Scientist: The target is a DUF1934 domain-containing protein from a Clostridiaceae bacterium, with this sequence: MPHDLDRDAVIYLTHRQWEGKRELDSLQLTTQGKLSYEQGEDVWRVSYKESDVTGLNDTLTSVSLYPDGRVRISREGQIRQELDFIKGEQLIEQRETPFGRMKFSIFTHEVDGKLNEAGGDLSLGYVLSFNDRHTYSANVQFHITPRGFIPEEPDNRPEI

The starting design is an 87-residue minibinder: PDIEEILEFLLELYALFQYVEKGAAVFLAKYLNEEEVEELFERAREEFEEAEEEFEEGEVSEEELNLRKMLFRLAEAVKKVAEEEKN

In silico complex, binder last:
């Protein structure tokens, strides 16, 4: 593996949400951030400031791809959040809210990610549920293109 | 309910929807009853308007103003979705 990397990147985010078969939202967003690699832990990381995507100031989002295929989304700043996406696993949390007790859960049914010096793709599929009733399916895809990266000369493909 | 608790709830819920306003707004429009939607909107509006005045007086940062603006925008979206689903 090469040494540590930290490079400017363009991040294409595609987000889709459904309630049952009804599509609620289908967004494609582009922002600028960083692509990094930490050799010691063999972790690829994509980071961007949320004010460029959601309008929140001073919140940094980091998406980490671990060698076992786990993906973590971390947020720091005006909110602190850490979500782990592991295929086939469910996260459950309960809390008191101003409007009553709320239970929510995230069940992850798809985690697929490949990142290298040339960037790559991350894909998450999950179901978000509230009080075991209000369920929302989500698909989130990241496409990462590093800036200023000069790839090795591409292979000339043989004629078809 | 305490306004700080409401704002914290909105922000945390918004983050669960990956800061996609429409998803959070659709959920909130179904989770909250009509009276709660109106209260949320009025409280968020009041907080934003107060922040505007305090910002003009130099008493709050631009970051605090922008946070209240974003939460007011979310509350507006909730109210809009709730009205659309009644019709």

Where does it sit?

Colleague: Mainly its first two helices and their connecting loop lie against the target's strands and loops. The target offers hydrophobic side chains such as F99, F104 and F130, alongside polar H15, E50 and R75. All structures and outcomes here are predictions, untested by experiment.

Scientist: With the starting design as our reference, what about E12→A, L13→R and R73→K? In helix 1, E12 touches target I79 and pairs with R95, while L13 meets target F130. R73 has no steady partner.

Colleague: Predicted affinity decreases sharply, and the model cannot place the binder reliably. Losing a salt bridge or putting charge against a hydrophobic surface could be responsible.

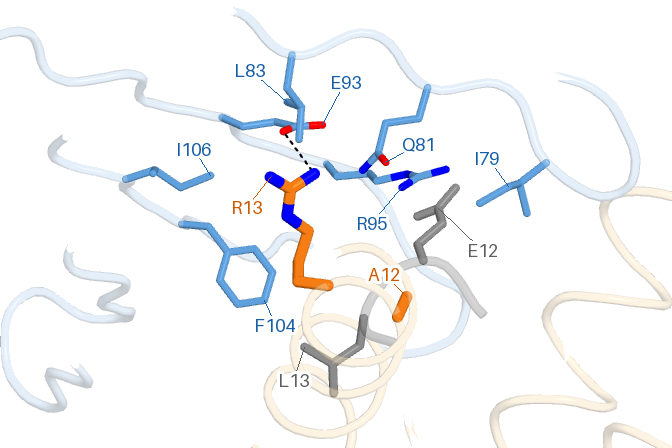
L13→R and E12→A, with old side chains gray, new ones orange, and target residues, including I79, R95 and F104, blue. In every panel, a dashed line is a polar contact in that particular model; the description keeps to bonds found in a majority of the models.

Scientist: And P1→L? That terminal proline rests on target P98.

Colleague: It is predicted to be helpful and becomes the reference. Leucine reaches target F99, while binder E5 and L28 also engage that loop, perhaps covering its hydrophobic surface better.

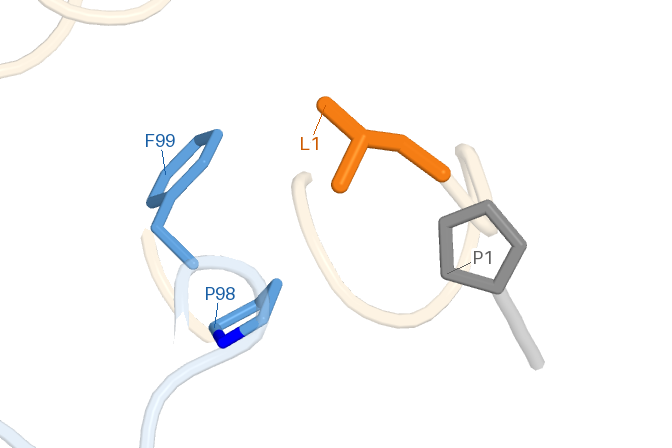
P1→L beside target P98 and F99.

Scientist: What about Q18→M with F27→L? Q18, in the connecting loop, touches target H15 and hydrogen-bonds to R75. F27, in helix 2, meets target M102, F130 and Y136.

Colleague: Predicted affinity increases, and both carry forward. Methionine lies against target H15 and I73, with a backbone hydrogen bond to H15; leucine meets target F130, H134 and Y136. Flexible nonpolar side chains may fit better, though this trial cannot divide the credit.

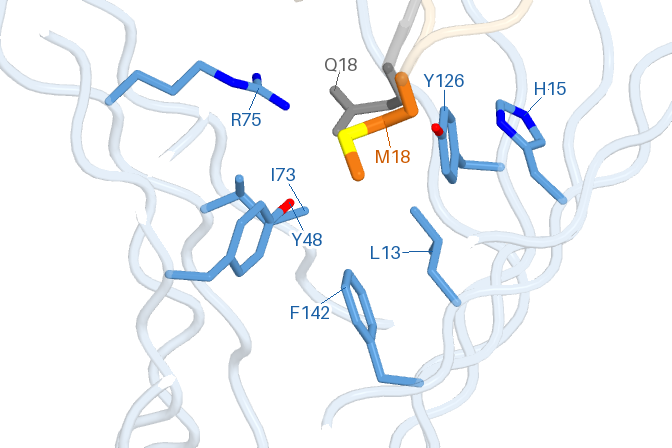
Q18→M near target H15, I73 and R75.

Scientist: How does K22→A fare? This helix 2 lysine leans on target L24.

Colleague: It is predicted to destabilize the complex. Alanine still touches target L24, and binder Y14 leaves target L56, but the contacts offer no clear explanation.

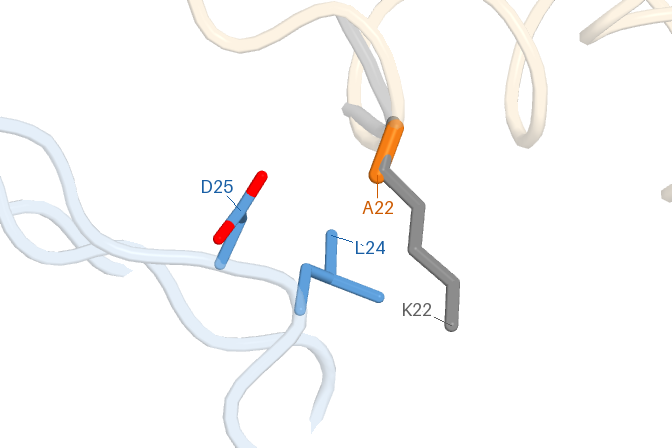
K22→A beside target L24 and D25.

Scientist: Suppose K22→A comes with E5→A and A15→G in helix 1. E5 touches target P98, and A15 rests on target R75 with a backbone hydrogen bond.

Colleague: That design is less likely to bind, by the model. Both alanines keep their contacts; glycine keeps the bond but loses the packing. K22→A alone may account for the decline.

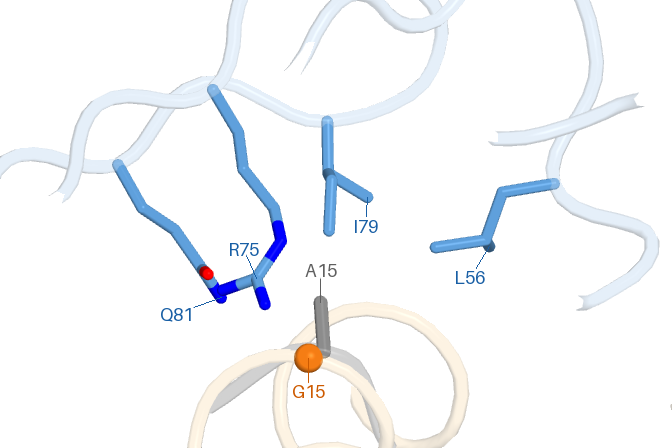
A15→G near target R75, I79 and Q81.

Scientist: What of L27→F alone, where leucine touches target F130, H134 and Y136?

Colleague: It is predicted to be very harmful. Phenylalanine adds contact with target M102 and a backbone bond to Y136, yet binder E5, I6 and Y14 lose contacts. The larger ring may shift helix 1, so extra local contacts need not mean a better fit.

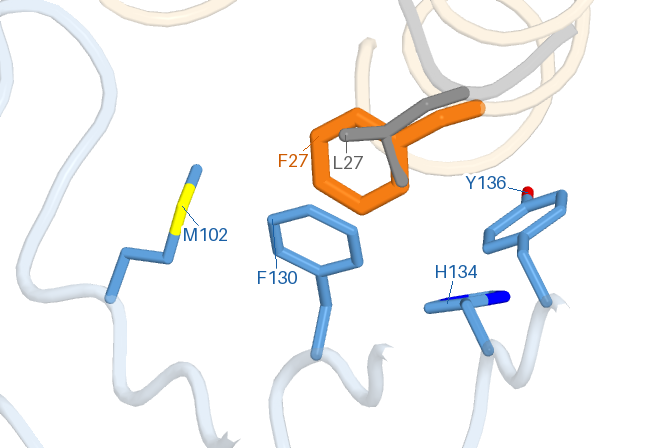
L27→F among target M102, F130, H134 and Y136.

Scientist: Consider L16→W, V20→S and A77→K. L16 in helix 1 meets target L83, F104 and F130; loop residue V20 meets target H15, Q17 and L27. A77 in helix 4 has no lasting contact.

Colleague: Together they are predicted to stabilize the complex, giving a new reference. Tryptophan spans target L83, E93, F104 and I106, serine hydrogen-bonds to target D25, and lysine finds no steady partner. Fuller packing and a polar match may both contribute.

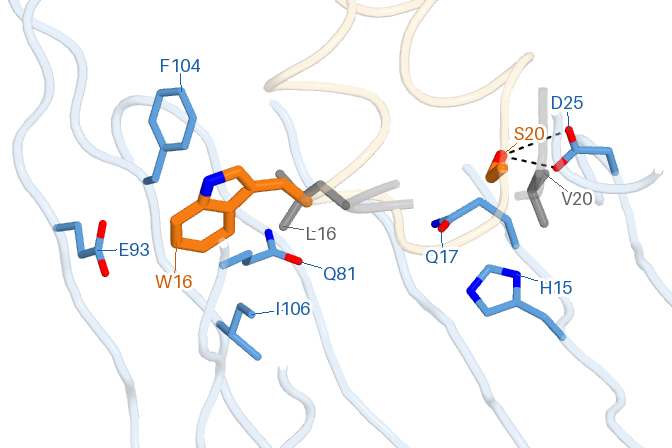
L16→W and V20→S with target D25, E93, F104 and I106.

Scientist: And A15→G, M18→Q and L27→F together? A15 now touches target I79, with backbone bonds to R75 and Q81. M18 nestles among target H15, I73, F85, Y126 and V140, and binder L27 keeps its earlier partners.

Colleague: Predicted affinity decreases steeply. Glycine nearly loses contact, glutamine keeps only target H15 and R75, and phenylalanine adds target M102. L27→F could explain much of this, possibly compounded by the emptier pocket.

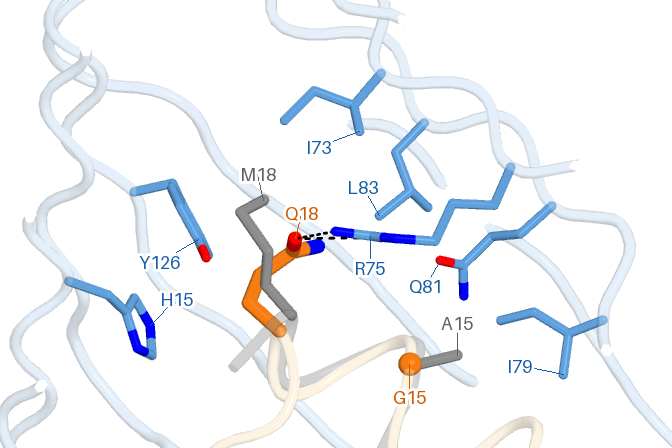
M18→Q and A15→G near target H15, I73, R75 and I79.

Scientist: What happens with F17→S? This helix 1 ring contacts target Q17, L128, F130 and Y136.

Colleague: By the model, binding becomes far less likely. Serine hydrogen-bonds to target Y136 and has a backbone bond to Q17, but these apparently cannot replace a ring covering hydrophobic surface.

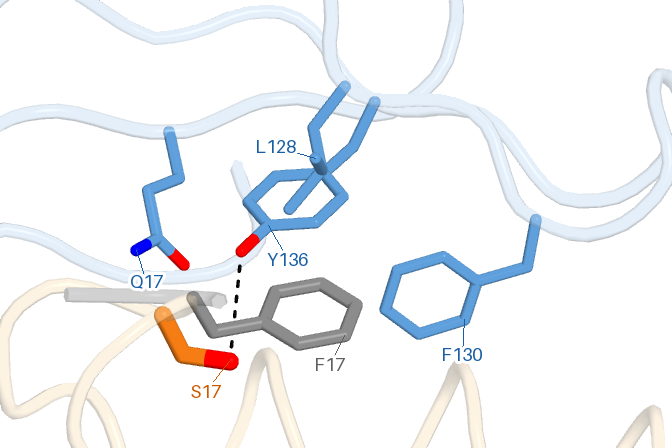
F17→S among target Q17, L128, F130 and Y136.

Scientist: And M18→Q by itself, in that pocket around target I73, F85 and V140?

Colleague: It is predicted to be harmful. Glutamine makes hydrogen bonds with target H15 and R75 but gives up the packing, suggesting that the pocket prefers a nonpolar occupant.

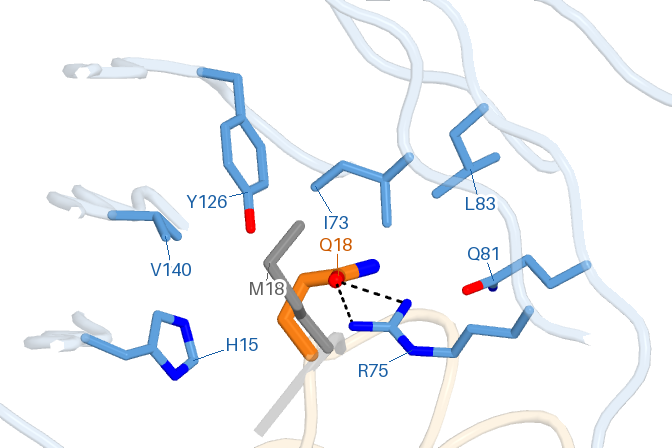
M18→Q near target H15, I73, R75 and V140.

Scientist: How about Y31→W with K69→H? Y31 in helix 2 touches target F99, M102 and H134; K69 in helix 4 has no regular partner.

Colleague: The pair is predicted to destabilize the complex greatly. Tryptophan leaves target H134 and adds T97 and G100, while histidine stays unengaged. The bulkier ring may sit badly against the target loop, though it is not tried alone.

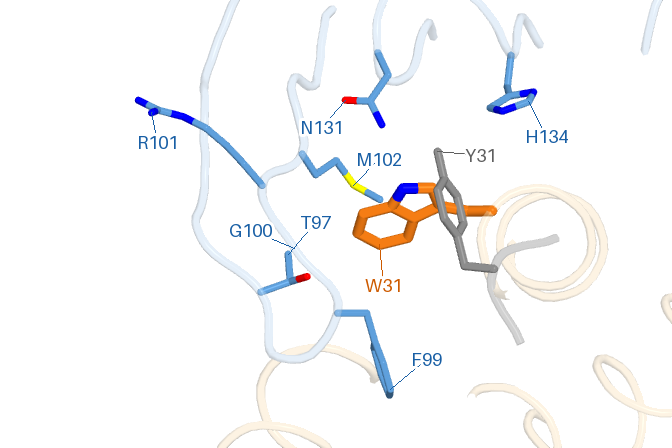
Y31→W near target T97, F99, M102 and H134.

Scientist: Take E5→D, G23→A and K30→N. E5 grazes target P98, and G23 grazes target L24 and D25. K30 in helix 2 touches target H134 and forms a salt bridge with E19.

Colleague: They are predicted to be harmless, without improving on the reference. Aspartate remains peripheral, alanine meets target Q17, and asparagine retains target H134. The salt bridge seems dispensable, unless new contacts compensate.

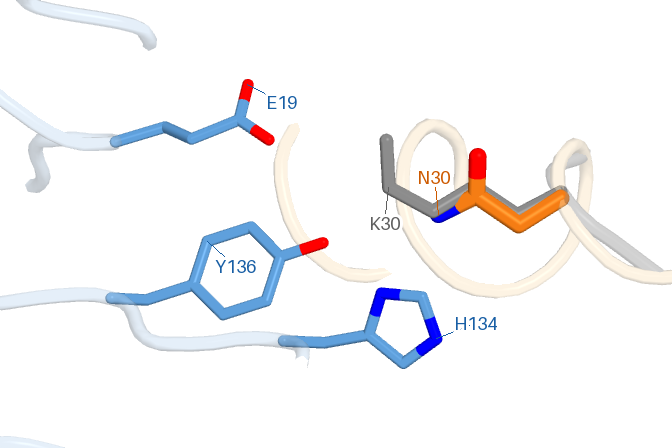
K30→N beside target E19, H134 and Y136.

Scientist: What if E5→D accompanies M18→D and Y19→F? M18 fills its pocket, while its loop neighbor Y19 touches target L13, H15, L27 and T54 and hydrogen-bonds to Y48 and E50.

Colleague: Predicted affinity decreases. D5 rests on target P98. D18 forms a salt bridge with target R75 but loses most pocket contacts, and F19 lies against target E50, L56 and R75 without tyrosine's hydrogen bonds. Either loss could matter.

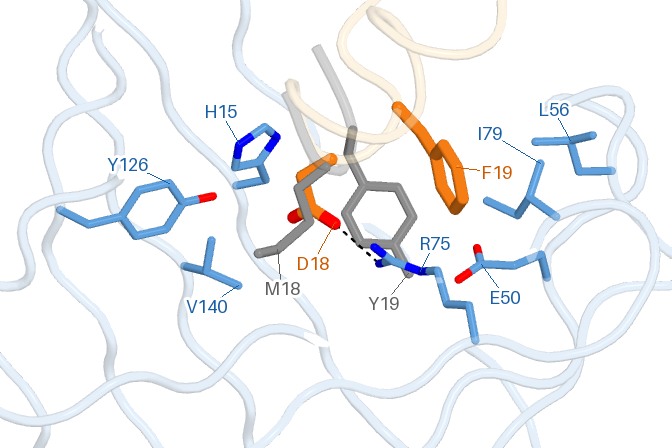
Y19→F and M18→D near target H15, E50, L56 and R75.

Scientist: And I6→W with Y14→W, in helix 1? I6 contacts target P98 and F99; Y14 touches target L56 and hydrogen-bonds to the T54 backbone.

Colleague: This combination is predicted to be harmful. W6 keeps both partners, but W14 hardly reaches the target, and binder L1 and F9 lose contacts. The added bulk may unsettle the helix's placement.

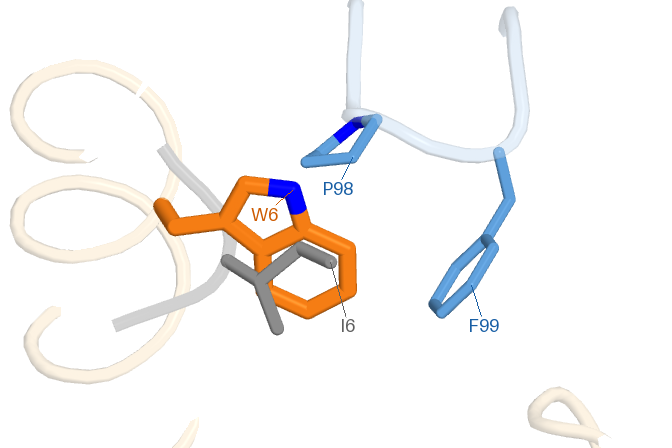
I6→W beside target P98 and F99.

Scientist: What about F9→L, L32→Q and R73→E? F9 in helix 1 spans target T97, P98, F99, M102 and F104. Loop residue L32 touches target F99, and R73 in helix 4 now hydrogen-bonds to the target backbone at D52 and V53.

Colleague: There is a large decrease in predicted affinity. Leucine retains only target T97 and F99, glutamine stays on F99, and glutamate disengages. Reduced hydrophobic coverage and negative charge near target D52 are both plausible causes.

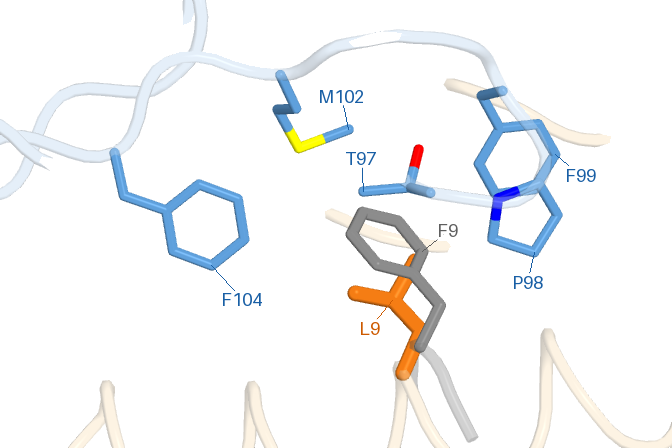
F9→L with target T97, P98, F99, M102 and F104.

Scientist: How does Y19→H do, given tyrosine's bonds to target Y48 and E50?

Colleague: The model makes it less likely to bind. Histidine hydrogen-bonds to target H15 and Y48 but loses E50 and T54, probably because it is shorter.

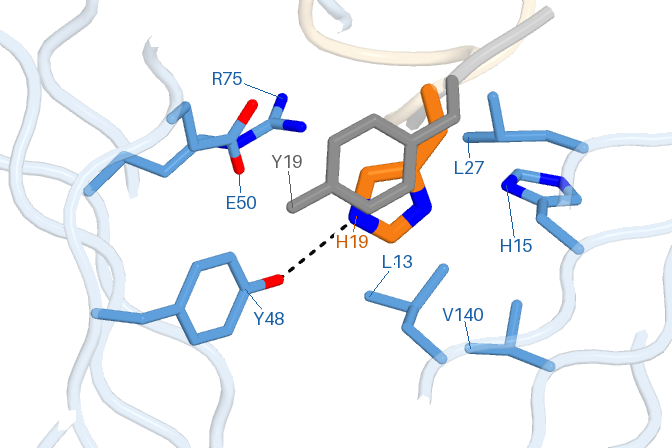
Y19→H near target H15, Y48 and E50.

Scientist: And Y19→F at that site, with E63→R and L67→P? In helix 4, E63 skims target D58 and Q78, and L67 just brushes target Q78.

Colleague: The set is predicted to destabilize the complex. Arginine gains a salt bridge with target D58, but phenylalanine again lacks tyrosine's hydrogen bonds. Proline makes little contact and may distort the helix.

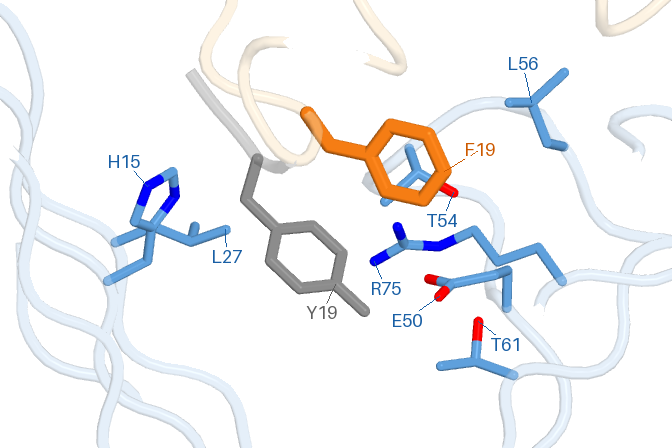
Y19→F near target E50, T54, L56 and R75.

Scientist: What about Y14→F, where tyrosine lies on target L56 and bonds to the T54 backbone?

Colleague: Predicted affinity is essentially unchanged, and the reference stays. Phenylalanine still covers target L56, suggesting that the ring matters more here than the hydroxyl.

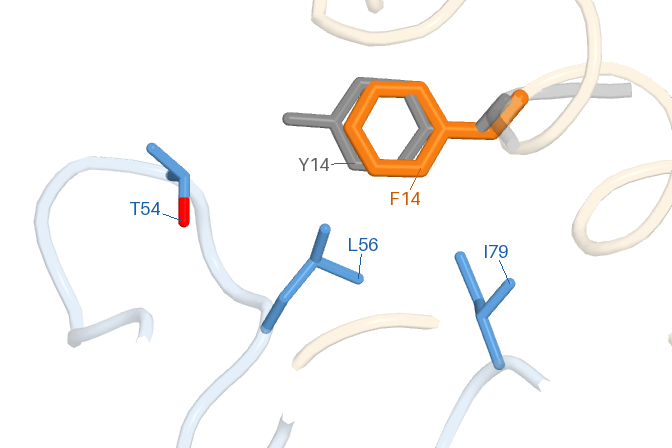
Y14→F beside target T54, L56 and I79.

Scientist: Which design is best overall?

Colleague: The one carrying P1→L, L16→W, Q18→M, V20→S, F27→L and A77→K. It has a confidently modelled interface and is predicted to be far more likely to bind than the start: LDIEEILEFLLELYAWFMYSEKGAAVLLAKYLNEEEVEELFERAREEFEEAEEEFEEGEVSEEELNLRKMLFRLAEKVKKVAEEEKN

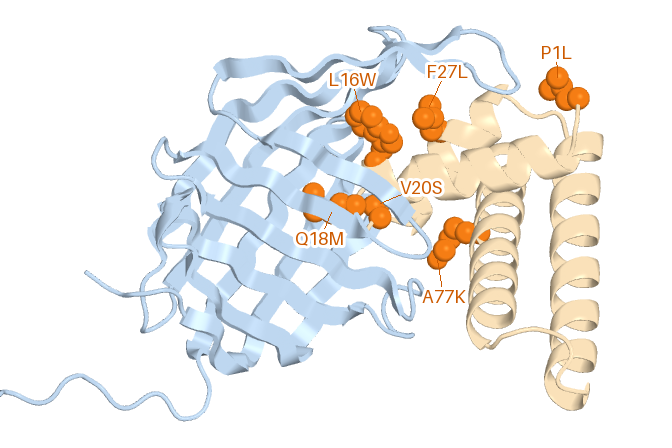
The final complex, with the target pale blue, the binder pale orange, and side chains differing from the start as orange spheres.

Scientist: So what does this target want from a binder?

Colleague: The predictions favor broad hydrophobic coverage with a few well-placed hydrogen bonds. Single replacements support leucine at binder position 1, an aromatic ring at 17, nonpolar methionine at 18, tyrosine at 19 reaching target Y48 and E50, lysine over alanine at 22, and leucine over phenylalanine at 27. Binder F9, W16, S20 and Y31 also look suitable, though only from combined replacements, and position 14 accepts tyrosine or phenylalanine.

They disfavor trading packing for polar contacts at 17 or 18 and enlarging position 27. Less certainly, they argue against tryptophan at 6, 14 or 31, and arginine at 13.